# Designing a minibinder against a corrinoid adenosyltransferase

A tyrosine projects from one helix of the target, a corrinoid adenosyltransferase from the Terrabacteria group, offering both an aromatic face and a hydroxyl group. A helical minibinder of 63 residues is modelled against it and its neighbours. All structures and binding effects here are computed predictions, not measurements.

Target sequence: MPHYTRSGDDGSTTLWGGGRIPKDHPQPEAYGAIDEASAALGLGRALSTDPRTREIAIGIQRRLYLIMAELAVAPDKPVPDDFATSAEDVEELEAWASELESLAPPPQEFVLPGGSPGSAALDLARTTIRRAEREVVRLRGHGHPVNEETVRYLNRASSVLFDLARYEEQQAGVEAIRSRDSNPSSAARAAAQ

Starting binder, the first baseline: SVFDEVAAKHNLTESQKASVRDMFDLVLEKNGIDEDDPANDDRQRTILEFIVAFQALMFGWPQ

Here is the predicted structure of the unmutated complex.
Amino acid sequence: MPHYTRSGDDGSTTLWGGGRIPKDHPQPEAYGAIDEASAALGLGRALSTDPRTREIAIGIQRRLYLIMAELAVAPDKPVPDDFATSAEDVEELEAWASELESLAPPPQEFVLPGGSPGSAALDLARTTIRRAEREVVRLRGHGHPVNEETVRYLNRASSVLFDLARYEEQQAGVEAIRSRDSNPSSAARAAAQ
Amino acid sequence: SVFDEVAAKHNLTESQKASVRDMFDLVLEKNGIDEDDPANDDRQRTILEFIVAFQALMFGWPQ
Repeated sequence: MPHYTRSGDDGSTTLWGGGRIPKDHPQPEAYGAIDEASAALGLGRALSTDPRTREIAIGIQRRLYLIMAELAVAPDKPVPDDFATSAEDVEELEAWASELESLAPPPQEFVLPGGSPGSAALDLARTTIRRAEREVVRLRGHGHPVNEETVRYLNRASSVLFDLARYEEQQAGVEAIRSRDSNPSSAARAAAQ
Repeated sequence: SVFDEVAAKHNLTESQKASVRDMFDLVLEKNGIDEDDPANDDRQRTILEFIVAFQALMFGWPQ
């Protein structure tokens, strides 16, 4: 027997609970974007130089995995409570942001990604989570029930990942690359703004 | 165990069992569910059936 199935070769996929939809439907787009964000975050975790970076990254990845399952449910099927994103999950992100900002206060200027390999991947994860949030909001706009705590979680996670990337750069012994500080005249213009 | 029952019901391979076990442990840990407490058997079954359905969808498993 082939060790793969041909299910899905026709550009469609099955939702949990039944029914077939196009793979470009808002639902698979949303959990696919979460999957991509987790992969980027995993790369940042693998490249990180600091145990705290790894701990926070894996905590977010674990919730993202449960969010993928939550989003894969057909619209009329309840998500089991044990998978649901909660207010406490969002509060955990807020606590992590406060901790990271205390340890590595964010710069005033806009930061260019790429200070270290780990921080580069964390900034990629940040932007991918922002895109995943837009896909989840789009899914809600198509009439699919979406847990509002999930939307809040994704929004806060992108903020945490900005802080985490700066923290990782600090722990790797590098400075964040500022968008305006490539020479003294650029620095003078940045200070005027 | 409820895990063994569900794995047998769905005829999961060893690699599929490992994948399901990993997600199941995550859900148990996040919710403080004691796998060995019989009071949790129905709850475990619900969680495991959802995980199998989700992973079958994501990884293209035959059902």

1. What does F50V do in binder helix 3? It is predicted to improve binding and becomes the baseline. Valine keeps the ring's contacts with target W16, P80 and F83 but gives up A69 and V73, while binder M58 reaches target D35. A smaller side chain may let the helix settle more comfortably.

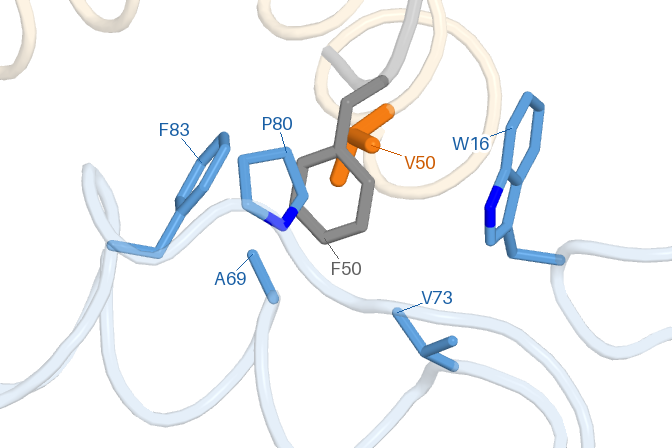
F50V, with the old side chain gray, the new one orange, and target W16, A69, V73, P80 and F83 blue. Here and below, any dashes link polar atoms that lie close in one sampled model; a bond that most other predictions lack is treated as absent in the text.

2. How does F54Y + L57F fare, farther along helix 3? The variant is predicted to be strongly deleterious and is dropped. Position 54 keeps target M68, A69 and A72 but loses Y65, and position 57 trades target T13 for T14. The added hydroxyl may suit this nonpolar patch poorly, though either substitution could be responsible.

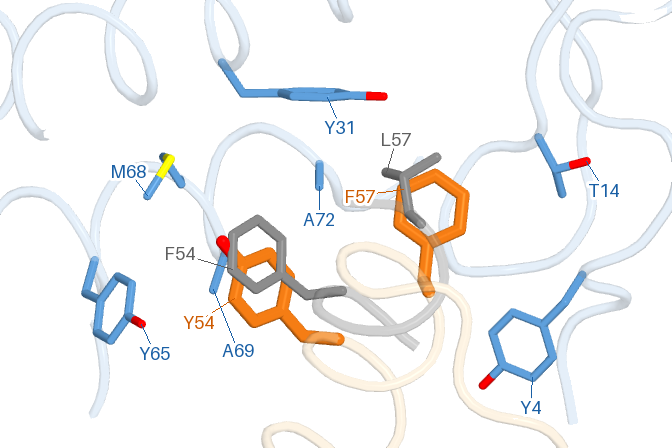
F54Y + L57F near target T14, Y31, Y65, M68, A69 and A72.

3. What follows from R43H, early in helix 3? It is predicted to be beneficial and is kept. A salt bridge to target D82 becomes a hydrogen bond with packing, and binder L26, T46 and V50 gain target L66, P80 and V73, respectively, although V50 leaves target W16. The shorter side chain perhaps allows a closer approach.

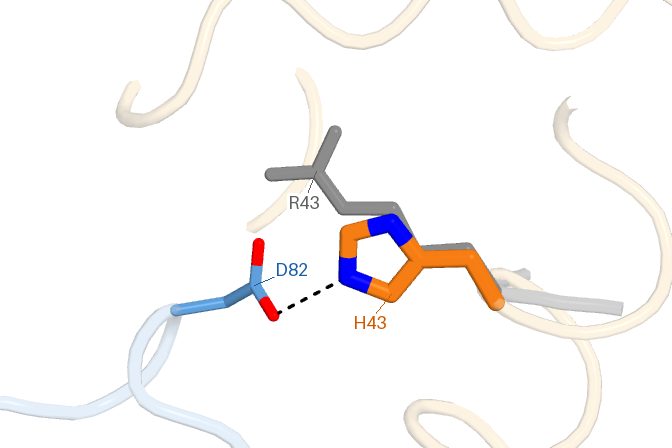
R43H beside target D82.

4. Does Q55L in helix 3 make a difference? It is predicted to be neutral, so the baseline stands. Glutamine's hydrogen bond to target Y65 disappears and leucine finds no lasting partner, suggesting that this bond contributes little.

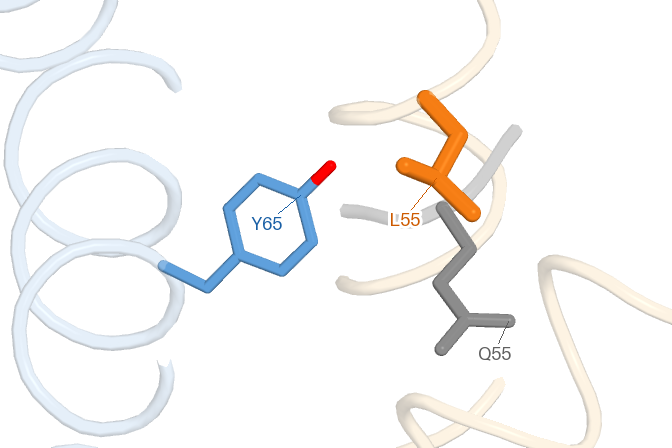
Q55L beside target Y65.

5. What about F24L + K30L + V50F, spanning helices 2 and 3? Together they are predicted to impair binding and are discarded. Position 24 stays off the interface. L30 rests against target L66, whereas lysine pairs with target D89 and sits near the like-charged R63. The restored F50 touches more of the target, but binder T46 loses target P80. Variant 1 makes the ring a plausible cause.

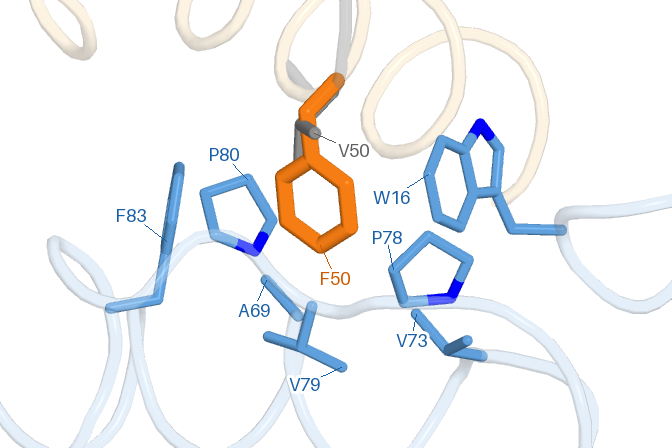
V50F near target W16, A69, V73, P80 and F83, with the old binder laid onto the new pose.

6. How does K30M + L57K affect the same two helices? The pair is predicted to improve binding and enters the baseline. Methionine lies against target R62 and L66 and removes a positive charge near R63. Position 57 leaves target Y31 to pack on A72, hydrogen-bond to its backbone and form a salt bridge with D76. Binder E29 also pairs with target R62. Better charge matching at either position may explain the gain.

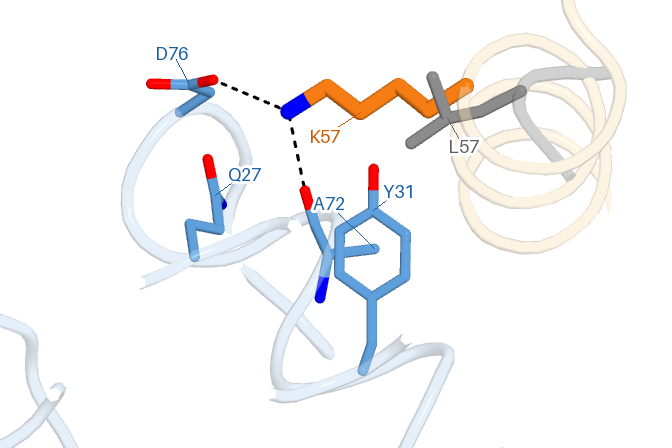
L57K among target Q27, Y31, A72 and D76.

7. What is the effect of H10Y in helix 1? The prediction is neutral, and the baseline is unchanged. Neither ring makes sustained contact with the target.

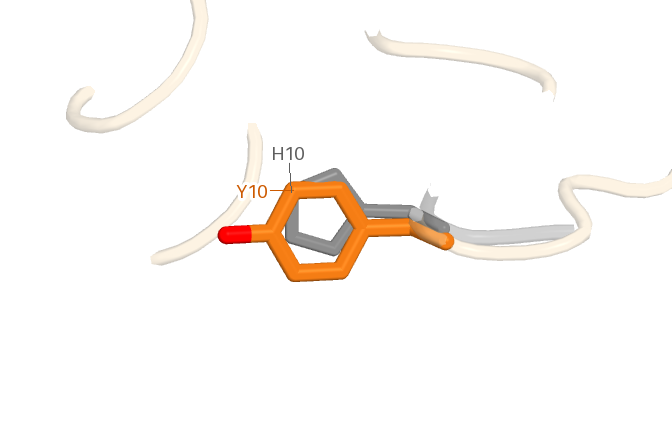
H10Y, with no target residue close enough to draw.

8. Where does I51Q, in helix 3, leave the design? It is predicted to impair binding severely and is rejected. Glutamine still touches target F83 and adds a hydrogen bond to Y65, but binder L26 loses target L66, and binder E29 and M30 lose target R62. One hydrogen bond probably cannot repay placing a polar amide in a hydrophobic contact.

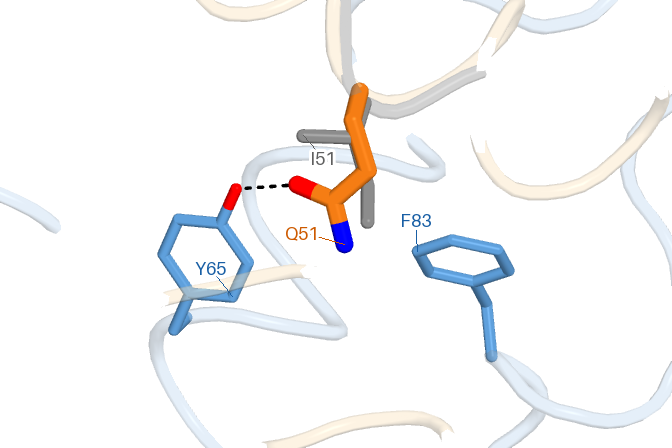
I51Q with target Y65 and F83.

9. What happens with A53D in helix 3? This substitution is predicted to be deleterious, so alanine stays. Alanine touches target K77, whereas aspartate hydrogen-bonds to the backbone of target W16. Binder V50 loses target V73, and binder K57 loses its salt bridge to target D76, a pairing the new negative charge may disturb.

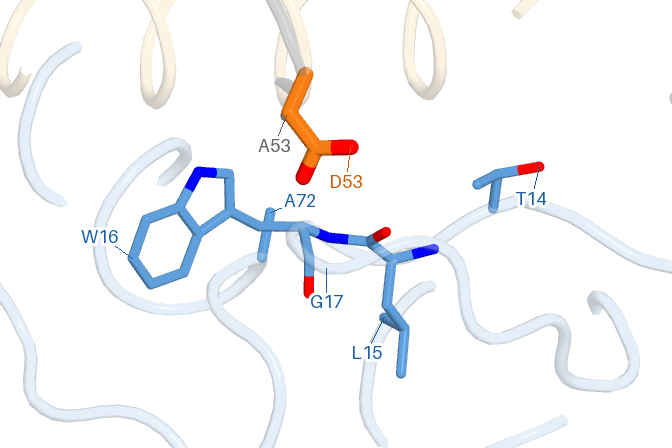
A53D near target T14, L15, W16, G17 and A72, with the old binder laid onto the new pose.

10. How does H10Y + H43R + Q63F compare? It is predicted to be beneficial, and all three substitutions carry forward. Arginine restores the salt bridge to target D82 while retaining packing there. Position 10 and the terminal position 63 have no stable target contact before or after. Since the reverse substitution at 43 is favored in variant 3, the contacts do not clearly explain this gain.

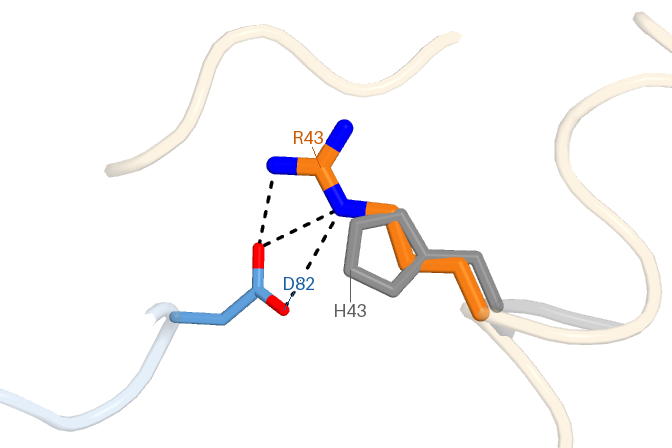
H43R beside target D82.

11. What comes of M23F + M30T + F54H, across helices 2 and 3? Binding is predicted to be greatly impaired, and the baseline holds. F23 adds target L66 and A69, but T30 loses target R62 and R63, H54 loses target Y65, and binder L26 and V27 both leave target L66. Crowding at 23 or greater polarity at 30 and 54 could each contribute.

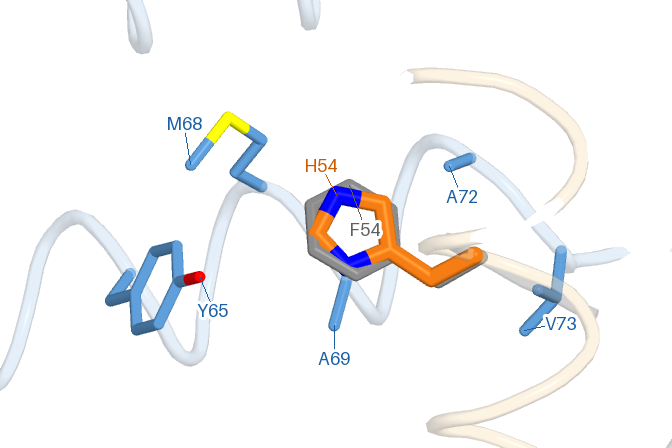
F54H among target Y65, M68, A69, A72 and V73.

12. And I47Y + F54S, both in helix 3? The pair is predicted to be deleterious and is set aside. Y47 hydrogen-bonds to target D82 but loses F83, while serine retains only target A69 from the ring's patch. The binder shifts, bringing its D22 to target Y65. Lost hydrophobic packing at either position is a likely cause.

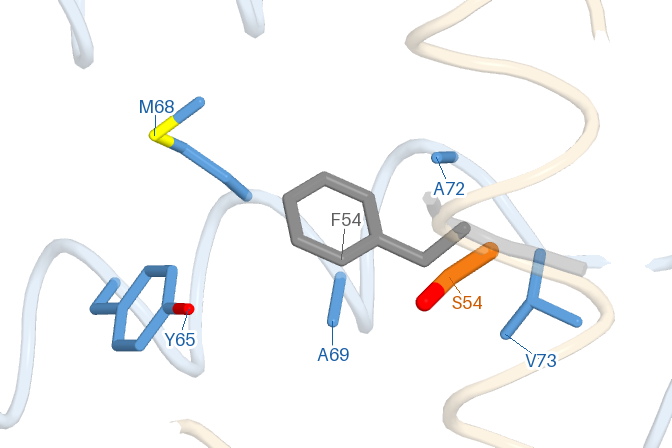
F54S among target Y65, M68, A69, A72 and V73.

13. How does helix 2 respond to L26F? The variant is predicted to be strongly deleterious, so leucine remains. Both side chains touch target R62, Y65 and L66, but with the ring, binder V27 loses target L66, and binder E29 and M30 lose target R62. The extra bulk seems to hold these neighbours away.

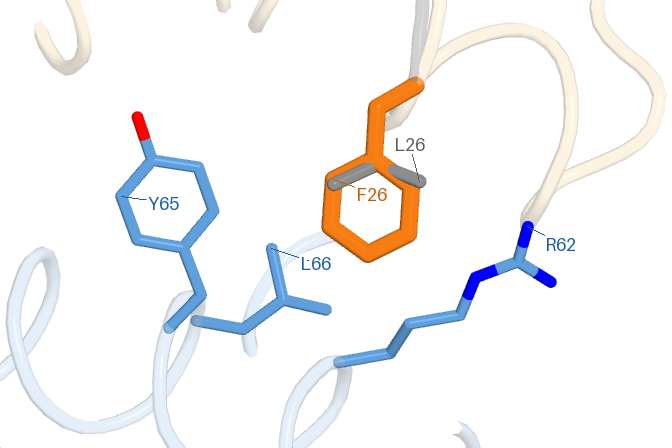
L26F with target R62, Y65 and L66, the old binder laid onto the new pose.

14. What does K57G do in helix 3? It is predicted to impair binding sharply and is not kept. Glycine loses the packing and hydrogen bond with target A72 and the salt bridge with D76. This suggests that the lysine matters in itself, although glycine may also destabilize the helix.

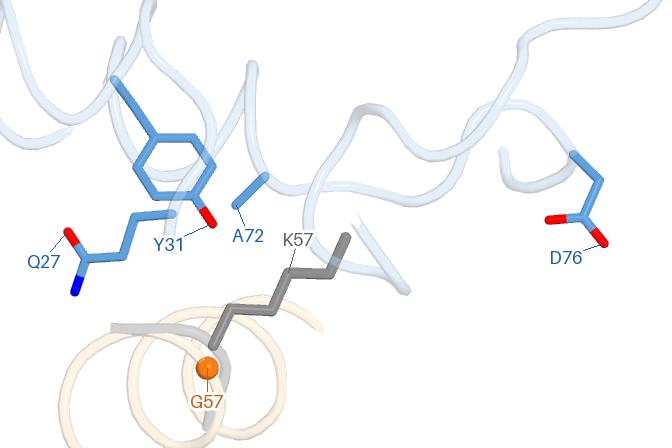
K57G among target Q27, Y31, A72 and D76.

15. Does E29Q in helix 2 change anything? It is predicted to be neutral, leaving the baseline in place. The uncharged amide gives up the salt bridge to target R62, which therefore appears dispensable.

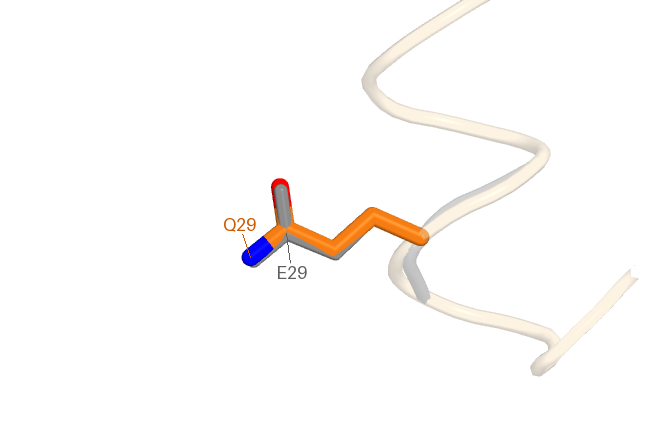
E29Q, with the old binder laid onto the new pose and no target residue close enough to draw.

16. What results from L26K in helix 2? It is predicted to impair binding and is dropped. Lysine only grazes target R62, abandoning leucine's contacts with Y65 and L66, and binder V27 and Q55 also lose contacts. A positive charge probably fits poorly on a nonpolar patch beside an arginine.

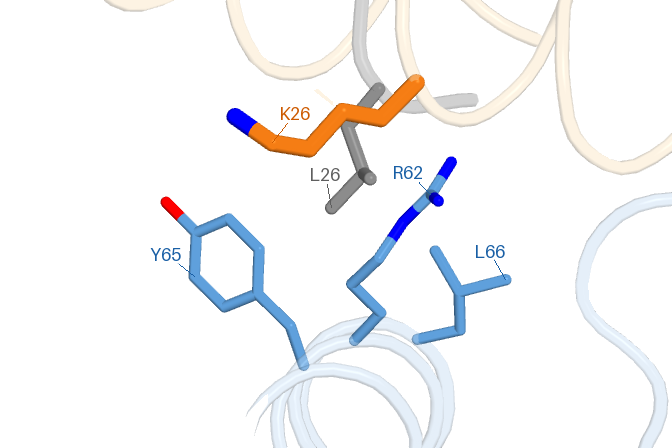
L26K with target R62, Y65 and L66.

The best design is variant 10, which carries H10Y + K30M + F50V + L57K + Q63F relative to the start. It is predicted to improve binding greatly over the starting binder, and its interface is modelled with confidence.

Final binder sequence: SVFDEVAAKYNLTESQKASVRDMFDLVLEMNGIDEDDPANDDRQRTILEVIVAFQAKMFGWPF

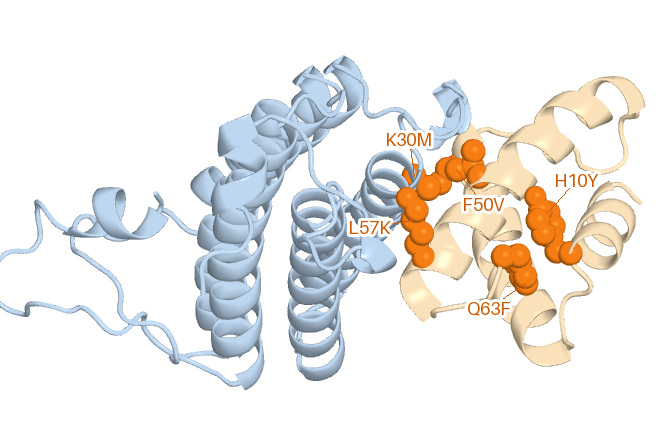
The final complex, with the target pale blue, the binder pale orange, and side chains that differ from the start as orange spheres.

For this target, the predictions favor a closely fitted hydrophobic face on two binder helices. On helix 2, L26 and M30 cover the area around target R62 and L66, with leucine preferred at 26 over a ring or a positive charge. On helix 3, F54 covers target Y65, M68, A69 and A72, and every variant replacing it fares worse, though none tests it alone. Binder I47, V50 and I51 surround target F83, with a small nonpolar side chain favored at 50.

At the edges, the predictions favor lysine at 57 for target A72 and D76, and accept arginine or histidine at 43 for target D82. The polar contacts of binder E29 and Q55 appear optional. The substitutions to avoid are those that add bulk at 26 or 50, put polar groups at 26, 51 and probably 54, or place aspartate at 53 or glycine at 57.